Nanobody variants against a putative secreted protein from Cryobacterium

The surface this nanobody covers on its target, a putative secreted protein from Cryobacterium, combines an acidic strand, glycine- and alanine-rich loops, and a loop bearing arginine, proline and tryptophan. Structures and effects on binding are all computational calls, drawn from how a prediction model judges the interface, and none is measured.

Target sequence: MVIVTHRVLDNPISGAVVDLPVGDTLEIRLNQIGGAGYLWKVADEPVNVHLDEDRLDHVAGAMPGAAAGRILTFRAVSDGTGRLRLALVRPWEDAPIEQVEVEVNVTA

Starting nanobody: DVQLVESGGGLVQPGGSLRLSCAASGRTLGIYLSGWFRQAPGKAREFVVAIDEDGNTDDAVSLEGRFTISRDNAKNTVYLQINSLRPEDTAVYYCASIHLYDDPNINRLREYMYWGQGTLVTVSS

The predicted pose of the binder on its target:
Amino acid sequence: MVIVTHRVLDNPISGAVVDLPVGDTLEIRLNQIGGAGYLWKVADEPVNVHLDEDRLDHVAGAMPGAAAGRILTFRAVSDGTGRLRLALVRPWEDAPIEQVEVEVNVTA
Amino acid sequence: DVQLVESGGGLVQPGGSLRLSCAASGRTLGIYLSGWFRQAPGKAREFVVAIDEDGNTDDAVSLEGRFTISRDNAKNTVYLQINSLRPEDTAVYYCASIHLYDDPNINRLREYMYWGQGTLVTVSS
């Protein structure tokens, strides 16, 4: 049996740094601003991680007018440093209103 | 599939009001957002107003609150109320919907965007 650890970042500030062994997972929880169609997208997924899960998080009553949150789960797949970039954007617009960059250092 | 059909466009005088309708049919579950866009001759399509699944709305600031979105869930219909019409509001008005689906086979959120064919609003000079 292989034990996989799980790390959680809750609304990380751009520039966050995470160190992960290969095989471990990183969960990123993001708040979405209600109204207007903004959704978090993975703008740049570095080669050292793989997106395993992408879903909505329906958290009732967290903030007036708030849309459901977003949960993204990445698995560390290879040794190296990568920059994971997430963007809050409308489907009909190219320019995001917010971006978060997470440096992911994966070690074998 | 979802089909969206706009209606209610026409010729109006400046200062008038108009209500556009967008009737949805087909697979209408999973609507995350409904909205209105417009395209004036020779210009890019621009955002007008949207309403999310909880009823929260957002409108383009440049339109000064003259455009109001509402929804009738029993009729699967979204409305655009346009007040104090001006000649620069002349455009084809499109409704759109964004649907989200948590796809259990691939553990991914899927996003689908659907557009109507548009309804023309002409404001006489």

Numbering runs sequentially along each chain, without an antibody scheme. Target residues are labelled as such, and all others belong to the binder. Initially, CDR3 residues 107 to 109 run along target Leu51 to Asp54, while Leu33, Phe37, Phe47, Ile98 and Met113 surround target Trp92. Each variant is built on and compared with the baseline, the best design so far.

Taken as a whole, p.Glu53Val/p.Asp102Tyr/p.Asn107His appears to favor binding in the prediction. Asp102 only grazes the acidic strand, whereas Tyr102 hydrogen-bonds to target Glu53 and lies against it and target Arg55. Trading a negative charge for a hydrogen-bonding ring plausibly suits this surface. His107 keeps the asparagine's contacts, and position 53 stays peripheral. All three changes enter the baseline.

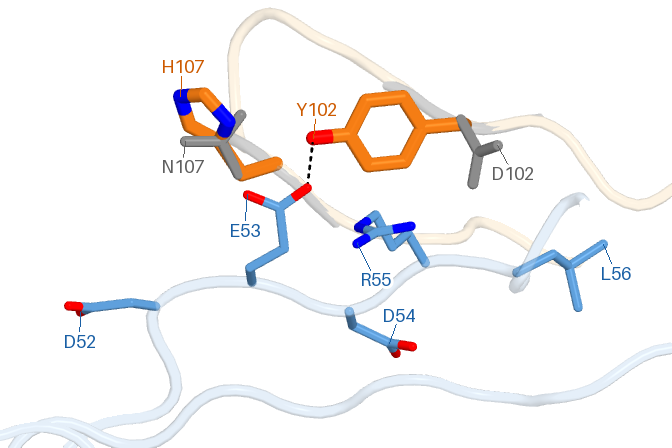
Changes p.Asp102Tyr/p.Asn107His beside target Asp52 to Leu56, with old side chains gray, new ones orange and target residues blue. Here and below, any dashes link polar atoms that lie close in one sampled model; a bond that most other predictions lack is treated as absent in the text.

Computed scoring places p.Asn56Arg/p.Tyr102Arg/p.Leu109Arg far below the baseline. Arg56 gains contacts around target Gly65, but Arg102 loses the bond to target Glu53, and Arg109 no longer rests on target Arg70, a like charge. His107 also loses its backbone bond to target Asp54. Extra positive charge alone does not seem to satisfy the acidic strand.

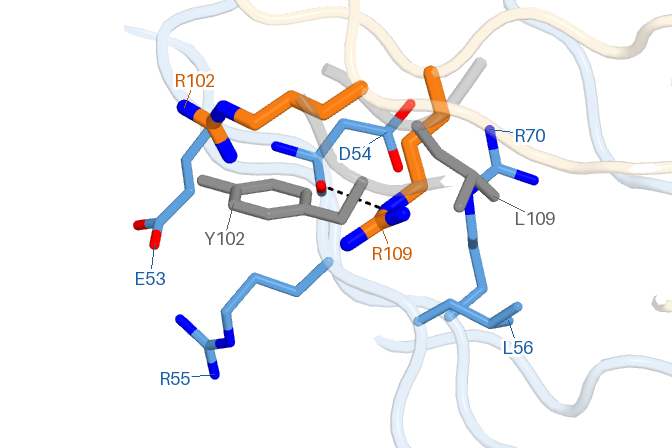
Changes p.Leu109Arg/p.Tyr102Arg near target Glu53, Asp54 and Arg70.

Modeling suggests that p.Arg108Lys/p.Glu111Asn greatly loosens binding, and it yields no reliable placement. Arg108 normally hydrogen-bonds to the backbone of target Leu51 and Asp52, and Glu111 pairs with target Lys41. Lysine keeps the charge without arginine's broad bonding group, and asparagine cannot form a salt bridge, so either could matter.

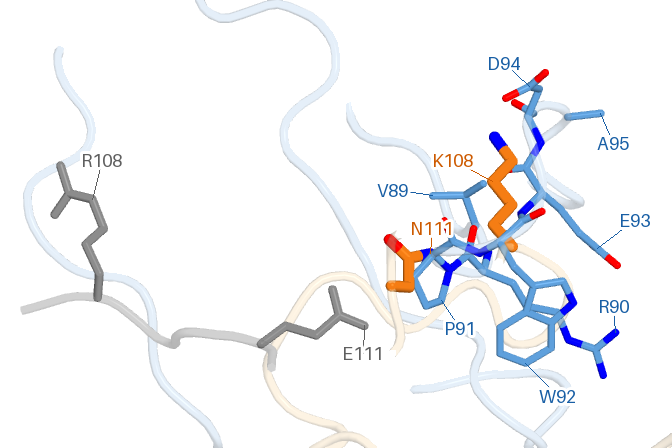
Changes p.Arg108Lys/p.Glu111Asn overlaid on the baseline pose, near target Val89 to Ala95.

Within the binding loops, p.Leu33Arg/p.Val53Ile/p.Glu111Leu is predicted to disfavor binding strongly. Leu33 fits against target Ala36, Gly37 and Trp92; Arg33 reaches target Glu93 for a salt bridge but sits near the like-charged target Arg90. Leu111 gives up the pairing with target Lys41, Ile53 finds no lasting partner, and the binder shifts.

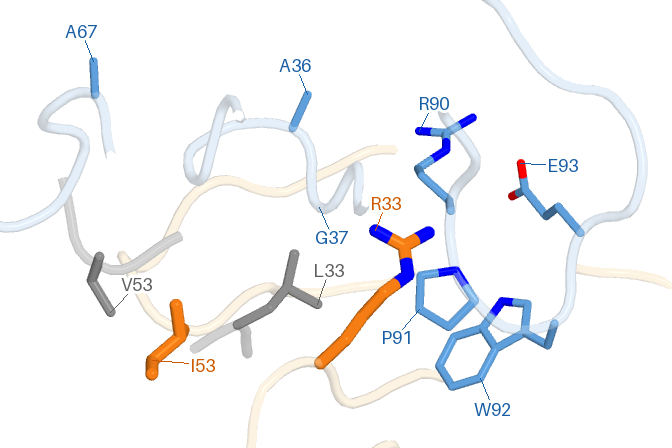
Changes p.Leu33Arg/p.Val53Ile with target Ala36, Ala67, Arg90, Trp92 and Glu93.

The p.Ile98Leu/p.Tyr102Gly form is expected to grip the target far less tightly. No dependable complex emerges. Ile98 normally touches target Pro91 and Trp92, and leucine preserves its hydrophobic character. Glycine removes the whole side chain facing target Glu53 and Arg55, making it the likelier cause.

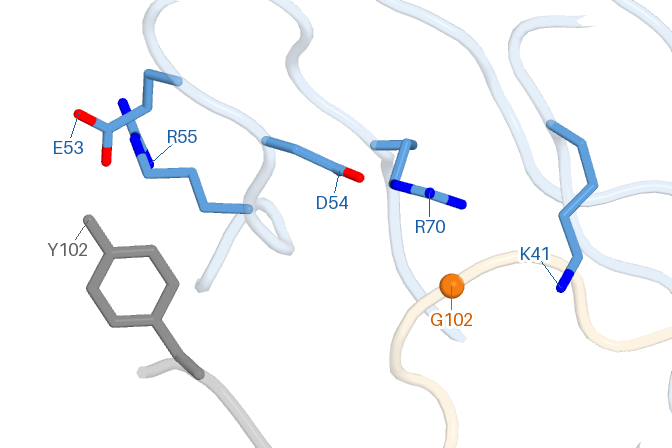
Change p.Tyr102Gly overlaid on the baseline pose, near target Glu53 and Arg55.

Taken together, p.Asp54Tyr/p.Leu100Trp appears to disfavor binding in the model. Tyr54 merely brushes the target loop where Asp54 bonds to the backbone of target Ala67. Trp100 adds target Pro91 to its contact with target Leu39, but Ile98 and Tyr32 lose those respective partners, as if crowded out.

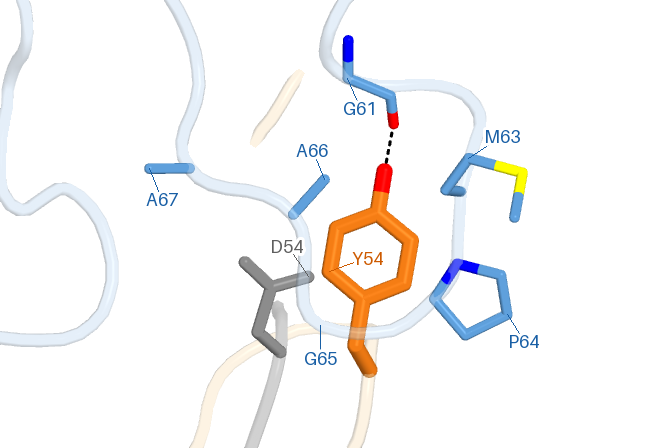
Change p.Asp54Tyr beside target Met63 to Ala67.

The prediction puts p.Tyr32Arg/p.Thr57Ile below the baseline. Tyr32 covers target Gly37 and Leu39 and bonds to the backbone of target Tyr38, while Arg32 hardly engages anything. Position 57 stays off the interface, so the missing ring is the more apparent explanation.

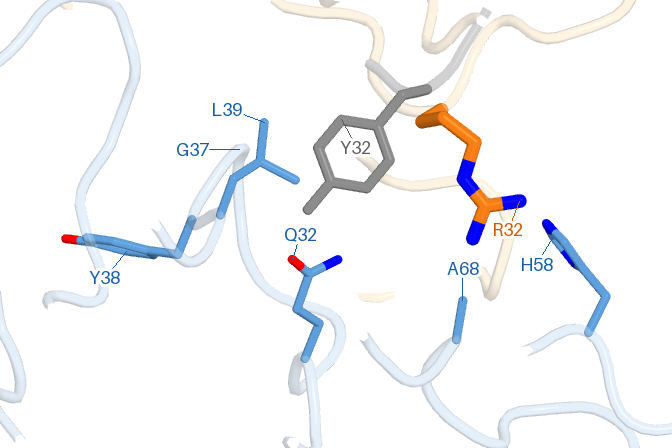
Change p.Tyr32Arg near target Gly37, Tyr38 and Leu39.

The modeled complex suggests that p.His107Asn/p.Glu111Ala loosens binding. Asn107 loses the backbone bond to target Asp54, Ala111 retains only target Pro91, and Tyr102 lets go of target Glu53 and Arg55. Asparagine makes that backbone bond in the starting design, so the loss of Glu111 may be what unsettles the loop.

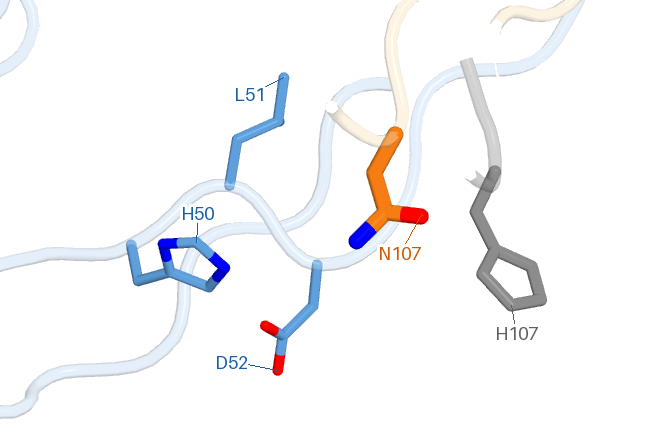
Change p.His107Asn near target His50 to Asp52, with the baseline binder overlaid on the new pose.

At the interface, p.Asp58Arg/p.Tyr102His is computed to disfavor binding heavily, leaving the pose uncertain. Asp58 forms a salt bridge with target Arg90, which arginine would likely repel. Histidine is also shorter than tyrosine and may not reach target Glu53.

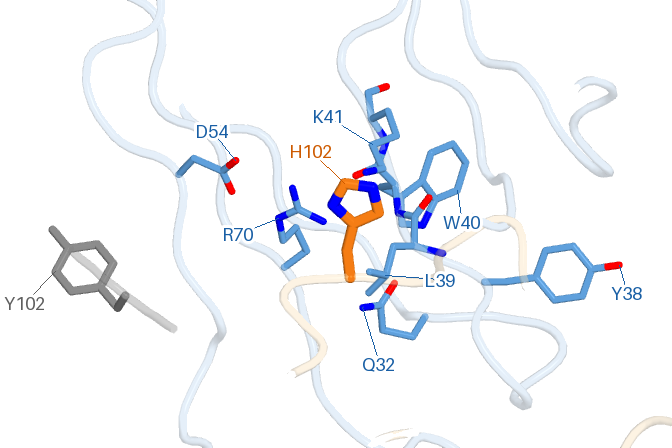
Change p.Tyr102His overlaid on the baseline pose, near target Leu39, Lys41 and Asp54.

The p.Asp54Tyr/p.His107Tyr/p.Arg108Asn form is predicted to hold the target much more weakly. Its position is unresolved. All three original residues hydrogen-bond to target backbone, Asp54 at target Ala67 and the others along the acidic strand. Asparagine probably lacks the reach of Arg108.

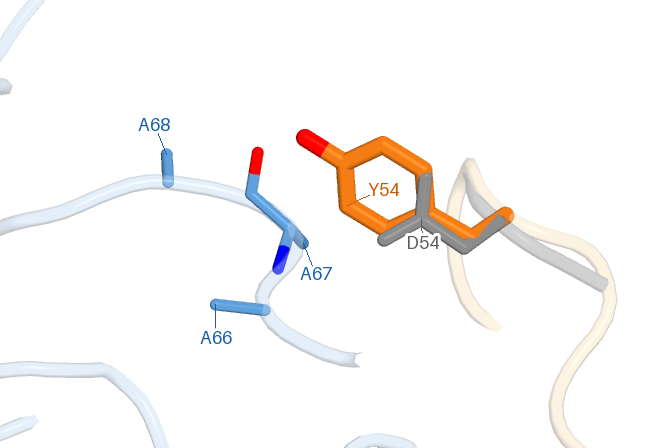
Change p.Asp54Tyr overlaid on the baseline pose, near target Ala66 to Ala68.

As a set, p.Leu33Asp/p.Leu100Ile/p.Tyr102Ala appears strongly unfavorable for predicted binding, and no trustworthy pose results. Aspartate would bring charge into the hydrophobic contact with target Trp92, isoleucine would reshape the contact with target Leu39, and alanine cannot bond to target Glu53.

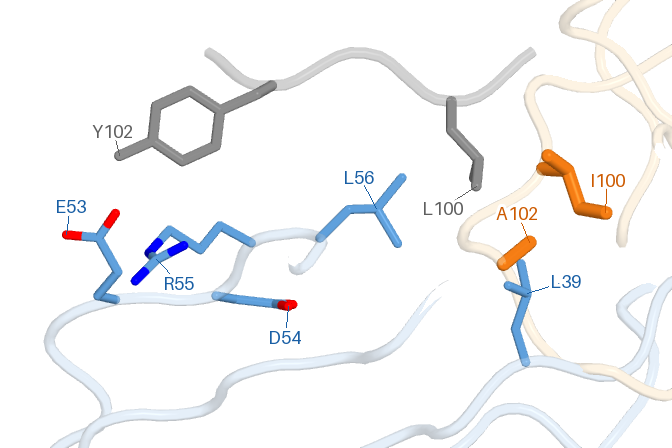
Changes p.Tyr102Ala/p.Leu100Ile overlaid on the baseline pose, near target Leu39, Glu53 and Arg55.

Computed ranking leaves p.Leu33Gly/p.Tyr102Phe/p.Glu111Tyr far beneath the baseline. Gly33 abandons target Trp92, and Phe102, lacking the hydroxyl, loses target Glu53. Tyr111 still contacts target Leu39 and Pro91 but forms no salt bridge. Arg108 pairs with target Glu45 instead of bonding to the strand's backbone.

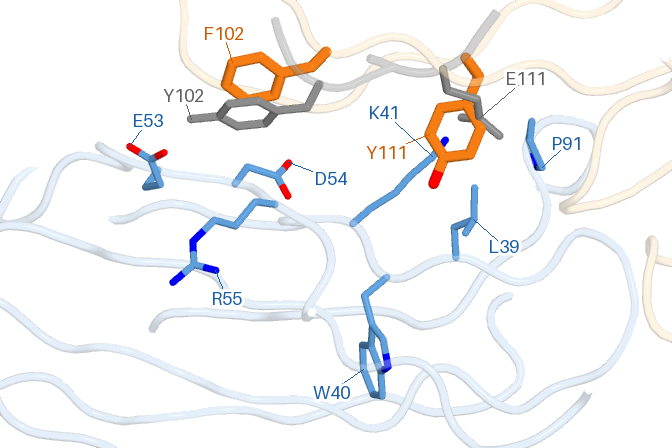
Changes p.Glu111Tyr/p.Tyr102Phe near target Leu39, Lys41, Glu53 and Pro91.

Modeling indicates that p.Tyr102Asp/p.His107Lys/p.Arg108Leu weakens binding sharply, with no settled placement. Aspartate returns negative charge to the acidic strand, and leucine cannot supply the side-chain hydrogen bonds of Arg108. The effect of replacing His107, beside target Glu53, cannot be separated from these.

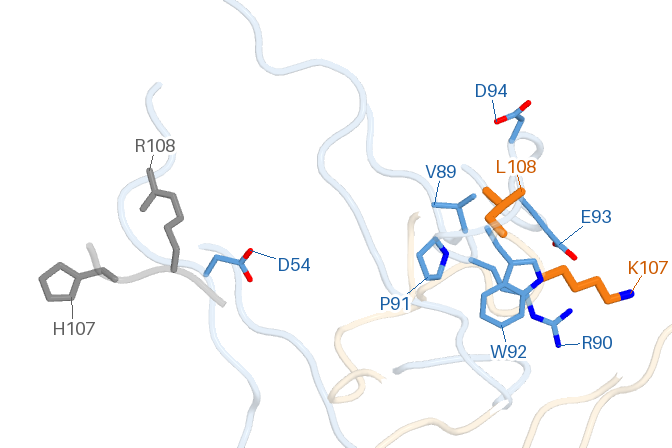
Changes p.Arg108Leu/p.His107Lys overlaid on the baseline pose, near target Asp54 and Val89 to Asp94.

In CDR1 and CDR3, p.Leu29Ser/p.Pro104Ser/p.Glu111Thr is expected to disfavor binding greatly. The model cannot place this variant convincingly. Only Glu111 has steady target contacts, and threonine cannot reproduce its salt bridge with target Lys41. Losing Pro104 might also relax CDR3.

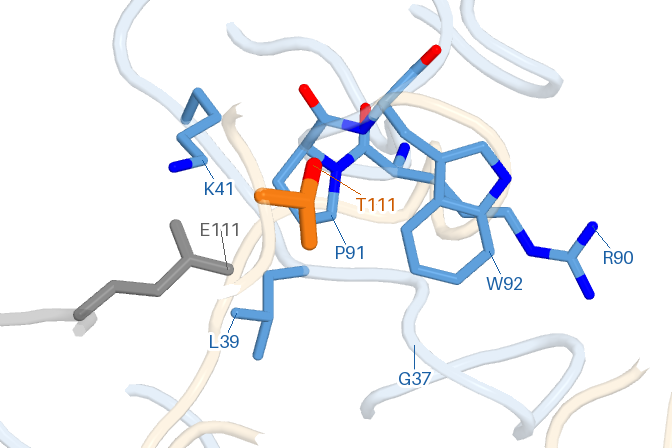
Change p.Glu111Thr overlaid on the baseline pose, near target Leu39, Lys41 and Pro91.

The p.Leu29Ser/p.His99Asn form has a far weaker predicted grip and no credible pose. Neither original residue consistently touches the target, so contacts do not explain the result. His99 may help shape CDR3.

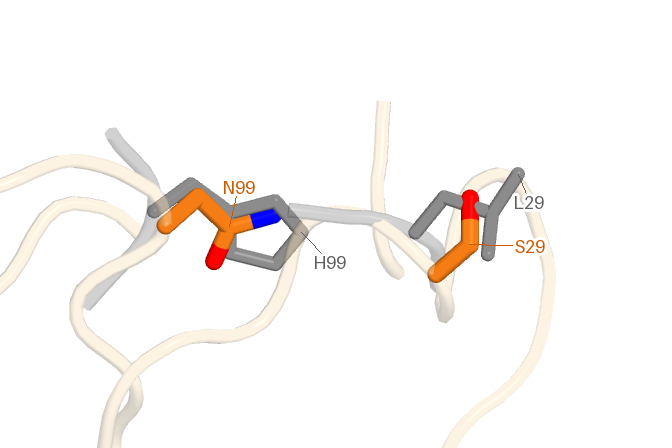
Changes p.Leu29Ser/p.His99Asn overlaid on the baseline pose, with no target residue close enough to draw.

Considered jointly, p.Thr57Asp/p.Tyr102Phe appears highly unfavorable for computed binding, and the docking is indeterminate. Thr57 has no stable target partner, while phenylalanine removes the hydroxyl available to target Glu53. That implicates the hydroxyl, although the added charge at 57 could contribute.

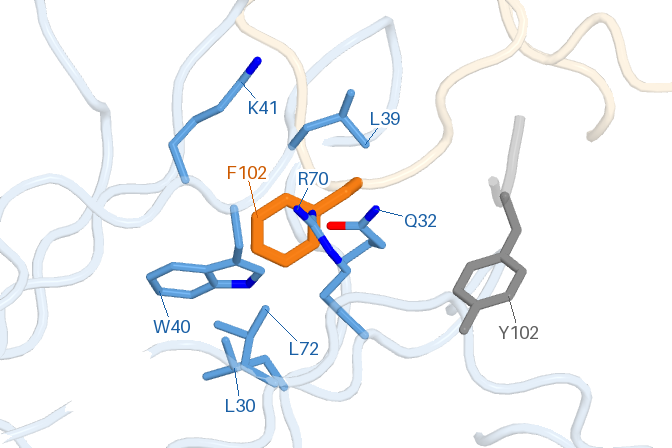
Change p.Tyr102Phe overlaid on the baseline pose, near target Leu39, Lys41 and Arg70.

Scoring of the predicted complex places p.Asp52Pro/p.Leu100Ile below the baseline. Both keep their partners and gain another, target Gly65 for Pro52 and target Leu56 for Ile100. However, the binder moves, separating Asp58 from target Arg90 and Leu33 from target Ala36 and Gly37, which probably outweighs those gains.

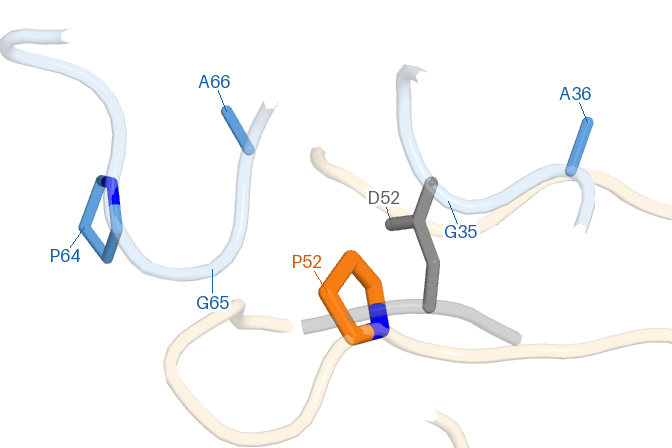
Change p.Asp52Pro near target Gly35, Ala36 and Gly65.

The modeled complex suggests that p.Leu29Ser/p.Ile98Leu tightens binding. Ser29 only skims target Met63, and Leu98 keeps target Pro91 while releasing target Trp92. The gains lie elsewhere: Tyr32 leaves target Leu39 to lie against target Pro64 and bond to the backbone of target Gly65, and Asp52 meets target Ala66. A resettling of CDR1 may be responsible. Both changes are carried forward, although each also occurs in much poorer variants with other partners.

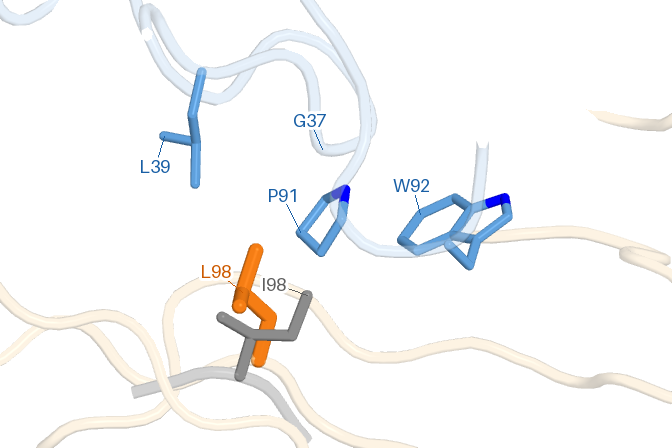
Change p.Ile98Leu with target Gly37, Leu39, Pro91 and Trp92.

The best design overall is therefore p.Leu29Ser/p.Glu53Val/p.Ile98Leu/p.Asp102Tyr/p.Asn107His, which has a confidently modeled interface and is predicted to bind far better than the start.

Final nanobody: DVQLVESGGGLVQPGGSLRLSCAASGRTSGIYLSGWFRQAPGKAREFVVAIDVDGNTDDAVSLEGRFTISRDNAKNTVYLQINSLRPEDTAVYYCASLHLYYDPNIHRLREYMYWGQGTLVTVSS

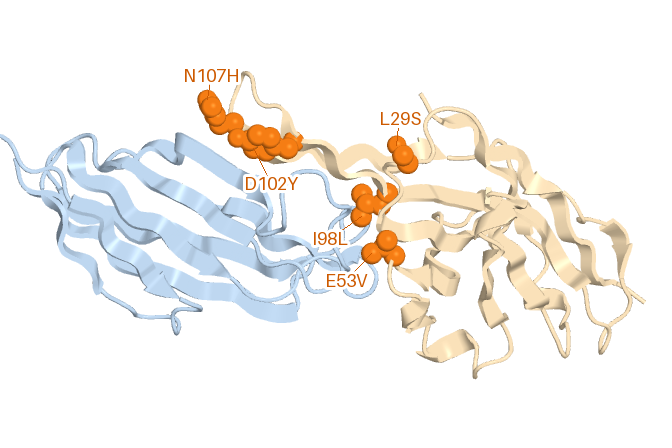
The whole final complex, with the target pale blue, the binder pale orange and side chains that differ from the start as orange spheres.

Along the target's acidic strand, the predictions favor Tyr102 bonding to target Glu53, Arg108 bonding to the backbone of target Leu51 and Asp52, and His107 and Leu109 pairing backbone to backbone with target Asp54. Around target Trp92 and Pro91 they favor hydrophobic side chains: Leu33, Phe37, Phe47, Leu98 and Met113. Asp58 supplies a counter-charge to target Arg90, and Leu100 and Glu111 cover target Leu39. Tyr32, Asp52, Val53 and Asp54 hold the loop around target Gly65 and Ala66 through close contact and bonds to its backbone.

The predictions argue against charge or glycine at 33, positive charge facing target Arg90, and bulky rings at 54 or 100. Every variant replacing Tyr102, Arg108 or Glu111 fares worse, although the final model no longer shows the salt bridge from Glu111. Since no change is tested alone, these preferences remain inferences from combinations.